Student: The target is a PD-(D/E)XK nuclease domain-containing protein from Fusobacterium mortiferum.

Target sequence: ITKYYENPYHMLLLGFFYALDGYYLPKSNMEAGYGRADIILFPRDKTKAGYILELKRAYTKKPEKEVEKALQQIEDNKYYVELERYGVKEIVKLGYVFDGKKVISSYVK

Starting nanobody, with both chains numbered sequentially: QVQLVESGGGLVQAGDSLRVSCAGSGFPFILYYVGWFRQAPGKEREFVASISIFGSTNYADSVRGRFTISRDNAESMMYLQMNSLKPEDTAVYYCAASLLLDSSVTRPSDYDYWGQGTQVTVSS

Predicted starting complex, target first:
């Protein structure tokens, strides 16, 4: 049994984000900093905020703590450096936790 | 830059239906929980309805069963279909957007961006 179920919302979110192609360029599983970020949204207008999304599953865990871990993962692995190199001034870091039926999220600027 | 613009308000009679709309621009609409609040004269702004990025809805008890919130992420639009309107529904209706912390976003302080509001008046 694999210990890694793909988060089913990853593909769904990518589908939504491709509809943003005129305003944002989504990148999935992108090498960034010290790891691989789940989703990064590059704004085509660099005066707009860039977004980093880290997705977690929490079927049997405390979802609030998993949200904080997702945000910490973005910081620890420095996923935001690619947006900084791109010239984006404002970066929004999002943790999304899926517990099968609900989404719980948190963010840091 | 970030804008939320409501439209569709007006004067209707009790029992009528009305649909209000909210257009979002300047931000990636799909990432945001969006919702409706309303404020009657002399009262505090109160929660009406919200819809998550995946379509999960929440309603204030006073409107449950009469109002339906929806969103169109491709058009960056949110809607509130208001049926069986009552004089008590008279208020300025505001749309709002949040990068939200949980699925139960009912306080004005939970929302980052706000529209200017649209007046809905229900006469008896």
């Amino acid at each position: 049994i694999t210990k890694y179920y793909e988060n089913p919302y990853h593909m769904l979110l990518l589908g939504f984000f491709y509809a943003l192609d005129g305003y944002y360029l989504p990148k999935s599983n992108m090498e960034a900093g010290y790891g691989r970020a789940d989703i990064i949204l590059f704004p085509r207008d660099k005066t707009k905020a860039g977004y980093i999304l880290e997705l977690k599953r929490a079927y049997t865990k405390k979802p609030e703590k998993e949200v904080e871990k997702a945000l910490q993962q973005i910081e620890d692995n420095k996923y935001y450096v690619e947006l900084e190199r791109y010239g984006v001034k404002e970066i929004v870091k999002l943790g999304y936790v899926f517990d099968g039926k609900k989404v719980i999220s948190s963010y840091v600027k | 830059q970030v804008q939320l613009v409501e439209s569709g308000g007006g004067l209707v009679q009790a029992g009528d239906s009305l649909r209000v709309s909210c257009a979002g621009s300047g931000f990636p609409f799909i990432l945001y929980y969006v919702g409706w609040f309303r404020q009657a004269p002399g009262k505090e702004r109160e929660f009406v309805a919200s819809i998550s990025i995946f379509g999960s809805t929440n309603y204030a008890d006073s409107v449950r069963g009469r109002f339906t919130i929806s969103r169109d992420n491709a058009e960056s639009m949110m809607y509130l279909q208001m049926n069986s309107l009552k004089p008590e529904d008279t208020a300025v209706y505001y749309c709002a957007a949040s990068l939200l912390l949980d699925s139960s976003v009912t306080r004005p302080s939970d929302y980052d961006y706000w529209g200017q509001g649209t007046q809905v008046t229900v006469s008896s």

Tutor: All structures here are computed, and each mutation's effect is inferred from how a model rates the predicted interface, rather than measured.

Student: What does Leu99→Tyr in the binder's CDR3 do?

Tutor: It is expected to hurt. Leu99 rests against the target's strand residues Leu94 and Tyr107, and the larger, stiffer tyrosine may not fit there. That is an inference, since the variant has no reliable pose. The starting design remains the parent.

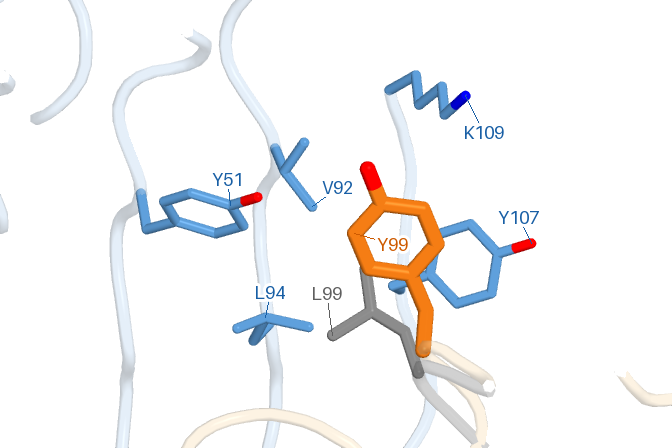
Leu99→Tyr, with the old side chain gray, the new one orange and target residues, including Leu94 and Tyr107, blue. Dashes in these pictures mark polar contacts in a single prediction; a bond that most other predictions lack is treated as absent in the text.

Student: And Tyr113→Val, further along CDR3?

Tutor: Predicted binding is essentially unchanged. Tyr113 has no consistent contact with the target, so there may be little to lose, though the valine variant's placement is uncertain. The parent keeps tyrosine.

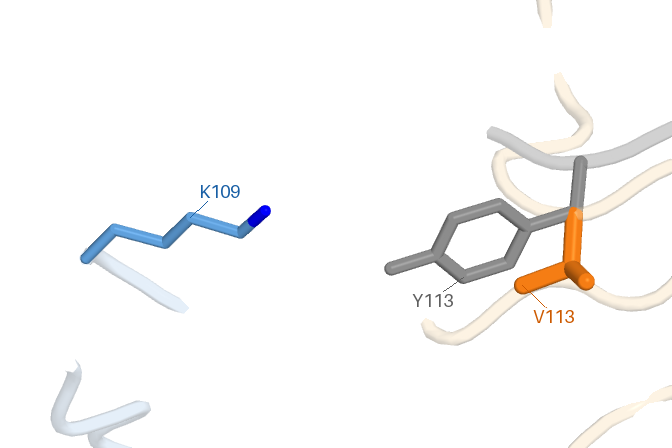
Tyr113→Val, shown with target Lys109.

Student: What about Leu101→Gln in the same loop?

Tutor: Predicted affinity increases. Leucine only grazes the target's Ile104 and Ser105, whereas glutamine settles against both and hydrogen-bonds with Ser105, including backbone to backbone. A polar residue may help the loop lie along this strand. Although binder Phe54 loses contact with target Tyr9, this variant becomes the parent.

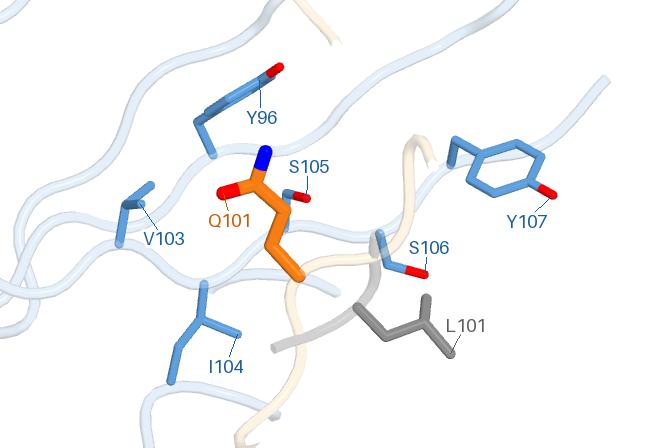
Leu101→Gln beside target Val103, Ile104 and Ser105.

Student: How does a small side chain fare at 99, with Leu99→Ala?

Tutor: It is predicted to bind much more weakly. In this parent, Leu99 touches target Leu94 and Tyr107 and also has a backbone hydrogen bond to target Ser105. No dependable pose emerges for alanine, but its methyl group probably cannot fill the space leucine occupies.

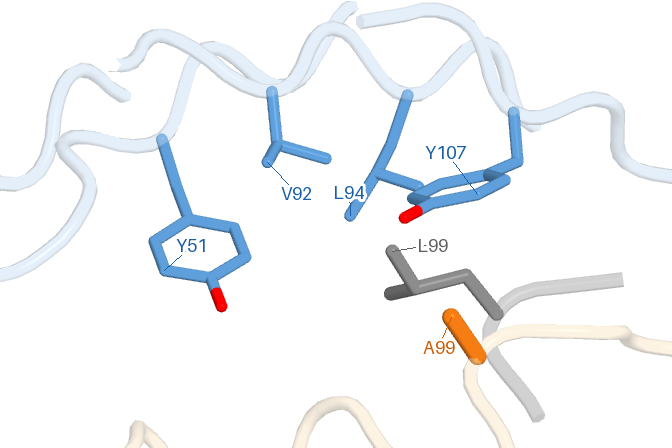
Leu99→Ala with target Val92, Leu94 and Tyr107.

Student: What happens with Ser52→Asp in CDR2?

Tutor: Predicted affinity stays about level. Serine makes no stable contact, while aspartate reaches target Val103, and binder Leu100 picks up target Ser106. Extra contacts need not improve a design, and a carboxylate is a poor partner for valine. Ser52 stays.

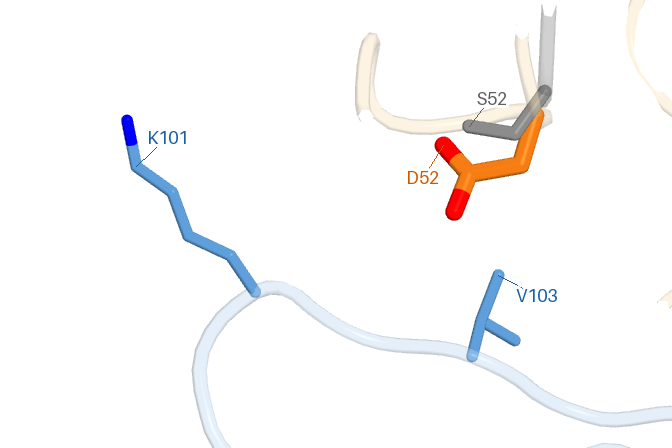
Ser52→Asp near target Lys101 and Val103.

Student: And Asp102→Pro in CDR3?

Tutor: It underperforms the parent in silico. Asp102 has no persistent target contact and the variant cannot be placed reliably, so contacts don't explain this. Proline restricts the backbone, which might disturb the neighbouring Gln101.

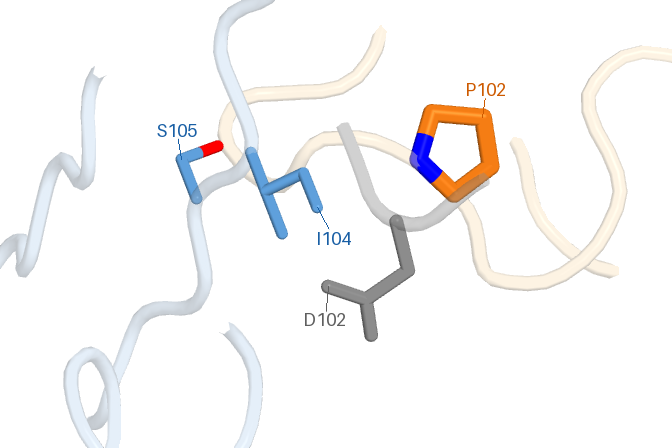
Asp102→Pro, laid onto the parent's pose, with target Ile104 and Ser105.

Student: What does proline do at 99, as Leu99→Pro?

Tutor: Predicted binding is reduced. The variant's pose is unresolved, but proline would probably give up leucine's reach toward target Leu94 and Tyr107. It also lacks a backbone NH and could upset the hydrogen bond to target Ser105.

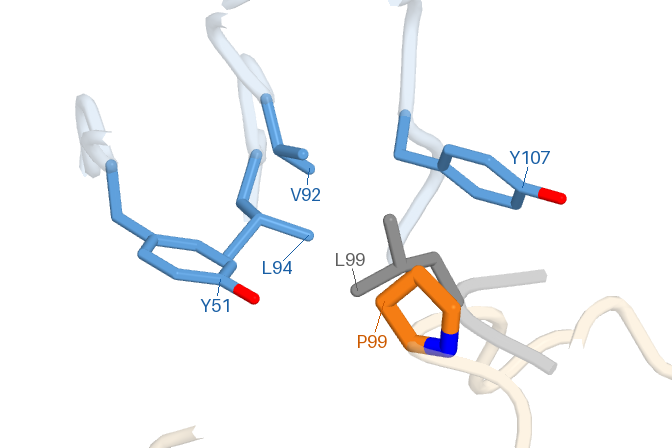
Leu99→Pro with target Leu94 and Tyr107.

Student: In CDR1, how does Ile30→Glu do?

Tutor: Predicted affinity drops sharply. Ile30 lies against the target's Phe16, Phe17 and Leu20, a thoroughly nonpolar patch. There is no trustworthy pose for glutamate, but burying a charge there would likely cost hydration with no partner to compensate.

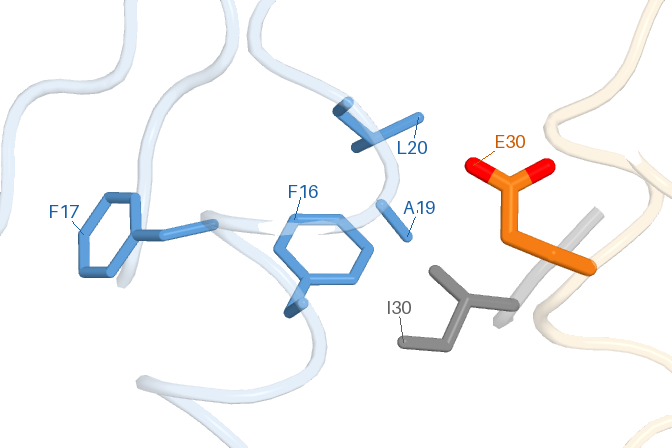
Ile30→Glu beside target Phe16, Phe17 and Leu20.

Student: And Phe54→Glu in CDR2?

Tutor: This is also expected to hurt badly. The parent's ring sits among target Leu12, Leu13, Phe16 and Phe98. The variant's geometry is uncertain, though a carboxylate seems ill suited to replace that hydrophobic packing.

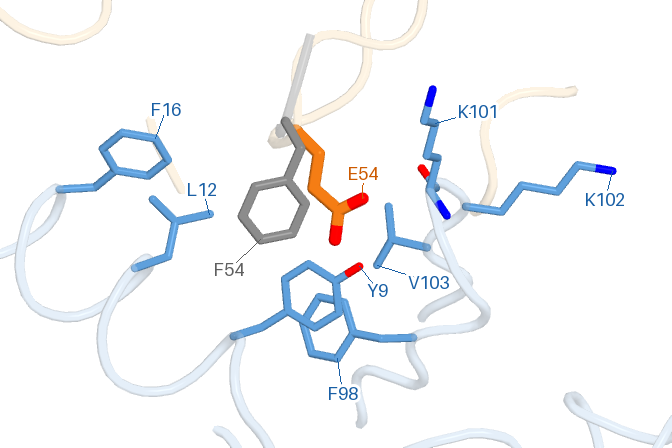
Phe54→Glu, laid onto the parent's pose, with target Leu12, Phe16 and Phe98.

Student: What about Ser56→Asp nearby?

Tutor: Predicted binding is about the same. Serine brushes target Lys101, and aspartate brushes target Lys102 instead. Opposite charges attract, but such a glancing encounter probably contributes little in water. The mutation is not kept.

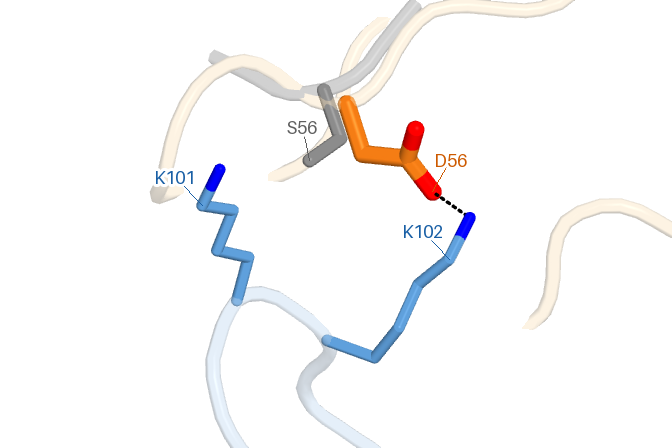
Ser56→Asp with target Lys101 and Lys102.

Student: How does Ile30→Val compare with the parent?

Tutor: It performs similarly in silico. Valine retains target Phe16 and Phe17 while losing Leu20, which suggests that a compact hydrophobic group against the phenylalanines is what matters most. The parent keeps isoleucine.

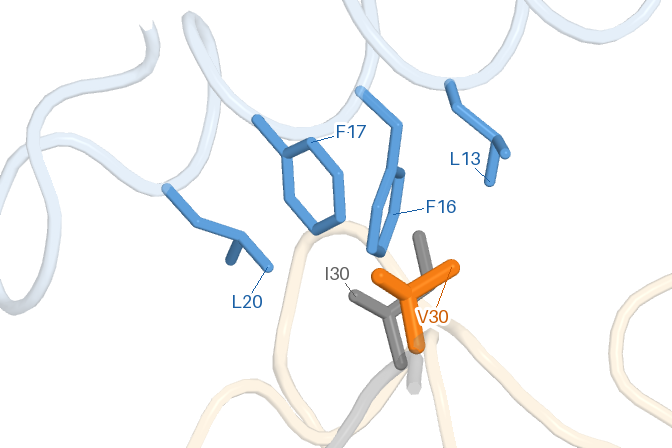
Ile30→Val beside target Phe16, Phe17 and Leu20.

Student: And shortening the amide side chain, with Gln101→Asn?

Tutor: Predicted affinity hardly moves. Asparagine preserves the hydrogen bonding with target Ser105 and trades target Ile104 for Val103, while binder Leu100 gains target Tyr107. Either amide seems to support the pairing with this strand. Gln101 stays.

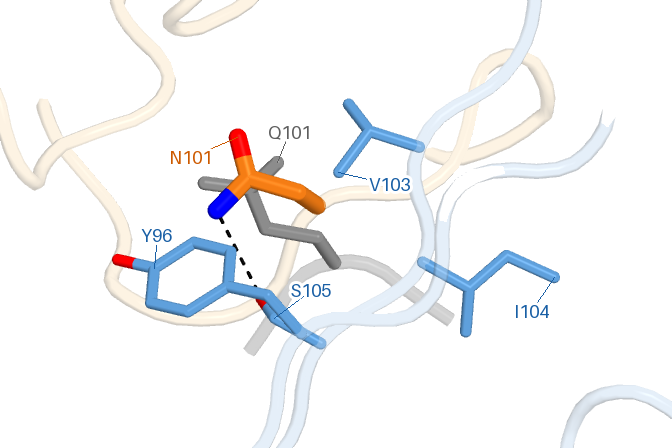
Gln101→Asn with target Val103, Ile104 and Ser105.

Student: What does Phe54→Leu do?

Tutor: It is predicted to bind more tightly. Leucine keeps target Phe98 but exchanges the helix residues Leu12, Leu13 and Phe16 for the target's Lys101 and Val103. Binder Leu100 also gains target Tyr107. Unlike glutamate, leucine remains hydrophobic, and its smaller shape may fit better beside the strands. This becomes the parent, carrying Gln101 and Leu54.

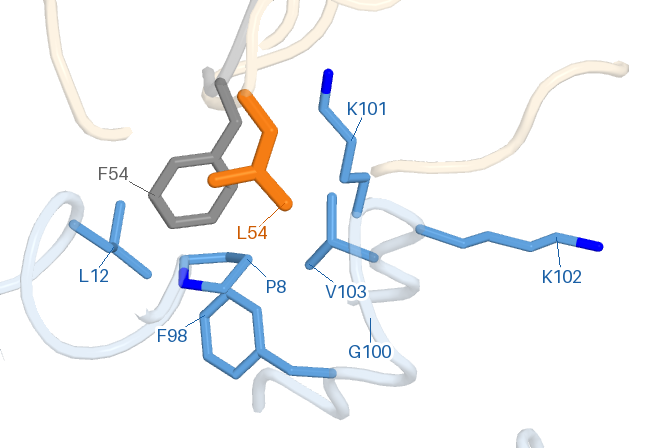
Phe54→Leu among target Leu12, Phe98, Lys101 and Val103.

Student: How about an aromatic residue at 30, with Ile30→Tyr?

Tutor: Predicted binding is greatly reduced. In the current parent, Ile30 lies against target Gly15 and Phe16. The tyrosine variant has no convincing pose, but taken with valine and glutamate, it suggests a site that accepts compact nonpolar groups and resists bulk or polarity.

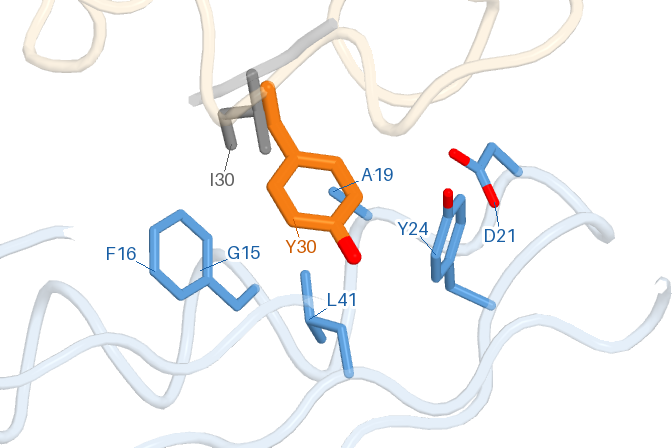
Ile30→Tyr near target Gly15, Phe16 and Ala19.

Student: And Pro28→Leu, also in CDR1?

Tutor: Predicted affinity decreases. Leucine touches target Tyr24 and Tyr51 just as proline does, but contacts shift elsewhere. Binder Tyr32 loses its hydrogen bond to target Tyr51, binder Leu31 loses target Leu53, and binder Leu54 loses target Lys101. A new backbone hydrogen bond between binder Gln101 and target Ile104 apparently does not compensate. Proline may hold CDR1 in a useful shape.

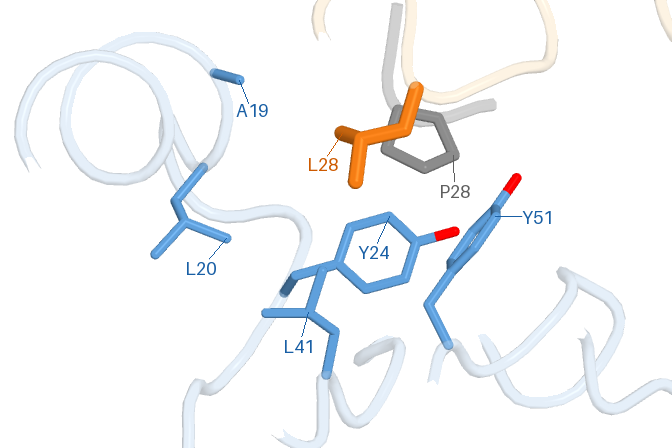
Pro28→Leu with target Tyr24 and Tyr51.

Student: What comes of Leu99→Val?

Tutor: It underperforms by a wide margin in silico. Valine is hydrophobic but shorter, and it branches closer to the backbone, so it may miss leucine's contacts with target Leu94 and Tyr107. Without a reliable pose that remains a guess, though tyrosine, alanine and proline also point to a need for leucine's shape.

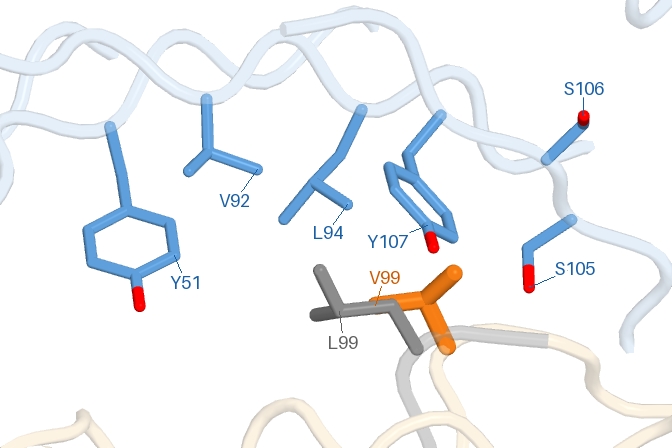
Leu99→Val with target Leu94, Ser105 and Tyr107.

Student: And Pro28→Phe?

Tutor: It is predicted to bind far more weakly. Proline nestles against target Tyr24 and Tyr51, whereas the phenylalanine variant cannot be positioned with confidence. As with leucine, the loop loses proline's constraint, and the larger ring may add crowding.

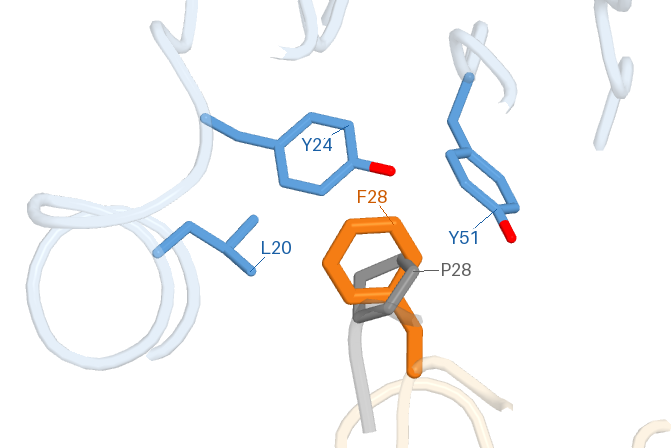
Pro28→Phe beside target Leu20, Tyr24 and Tyr51.

Student: What about Tyr33→Leu in CDR1?

Tutor: It outperforms the parent in silico. Neither residue makes a lasting contact with the target, so contacts offer no explanation. An indirect effect on how the binder's loops sit together is possible. Leu33 joins Leu54 and Gln101 in the new parent.

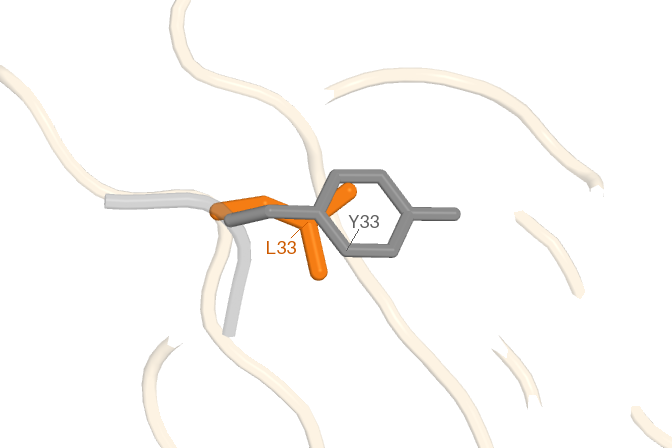
Tyr33→Leu, with no target residue close enough to be drawn.

Student: How does Asp102→Leu in CDR3 fare?

Tutor: Predicted affinity falls steeply. In this parent, aspartate only skims target Val103 and Ile104, while leucine engages target Tyr9, Leu13 and Val103. However, the binder's Ile30, Leu31 and Tyr32 lose their packing against the target's Phe17, Leu94 and Tyr51, respectively. The new hydrophobic contact may pull the binder away from its CDR1 seating. Asp102 stays.

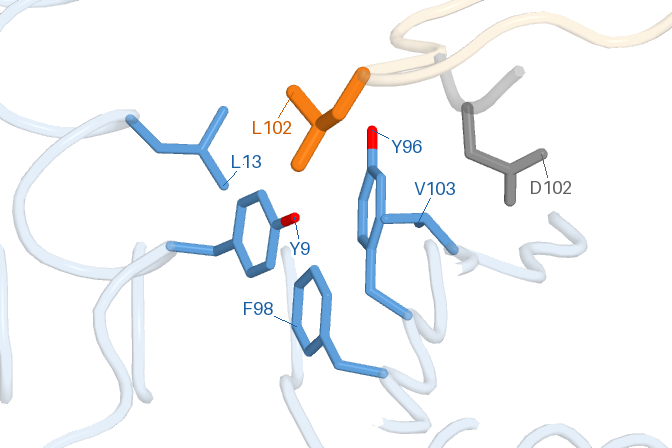
Asp102→Leu, with the parent laid onto the variant's pose, near target Tyr9, Leu13 and Val103.

Student: Which design is best overall?

Tutor: The one combining Tyr33→Leu, Phe54→Leu and Leu101→Gln. It is predicted to bind much more tightly than the start, with moderate confidence in the modelled interface.

Its sequence is: QVQLVESGGGLVQAGDSLRVSCAGSGFPFILYLVGWFRQAPGKEREFVASISILGSTNYADSVRGRFTISRDNAESMMYLQMNSLKPEDTAVYYCAASLLQDSSVTRPSDYDYWGQGTQVTVSS

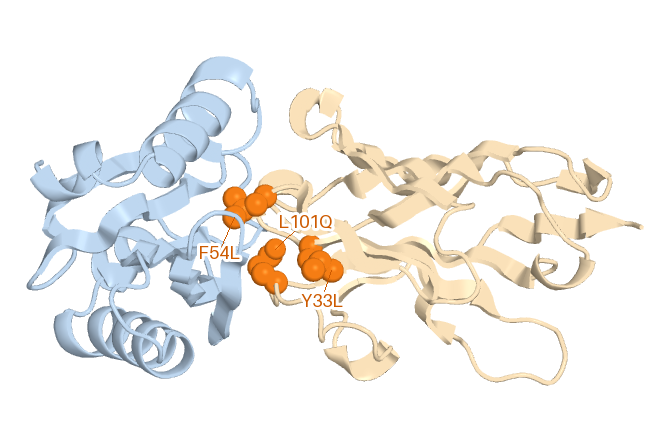
The whole final complex, with the target pale blue, the binder pale orange and the side chains of Leu33, Leu54 and Gln101 as orange spheres.

Student: So what does this target want from a binder?

Tutor: The predictions favor closely fitted hydrophobic side chains, supported by hydrogen bonds to the target's strands. In CDR1, that means proline at 28 against target Tyr24 and Tyr51, and isoleucine or valine at 30 against target Phe16 and Phe17. Binder Leu31 bridges the target's helix and strands, with a backbone hydrogen bond to target Tyr96, and binder Tyr32 hydrogen-bonds to target Tyr51. In CDR2, Ile53 meets target Tyr96 and Val103, and leucine is preferred at 54, beside target Phe98 and Val103.

In CDR3, they favor leucine at 99 against target Leu94 and Tyr107, and glutamine or asparagine at 101 alongside target Ser105. Binder Leu100 and Asp112 also engage target Tyr107, although their importance, like that of positions 31, 32 and 53, rests on modelled contacts alone.

The predictions argue against negative charge at 30 or 54, bulky replacements at 28 or 30, changes of shape at 99, and proline or leucine at 102. They favor leucine over tyrosine at 33 even without direct contact, and they do not reward a new hydrophobic contact that comes at the expense of CDR1's packing.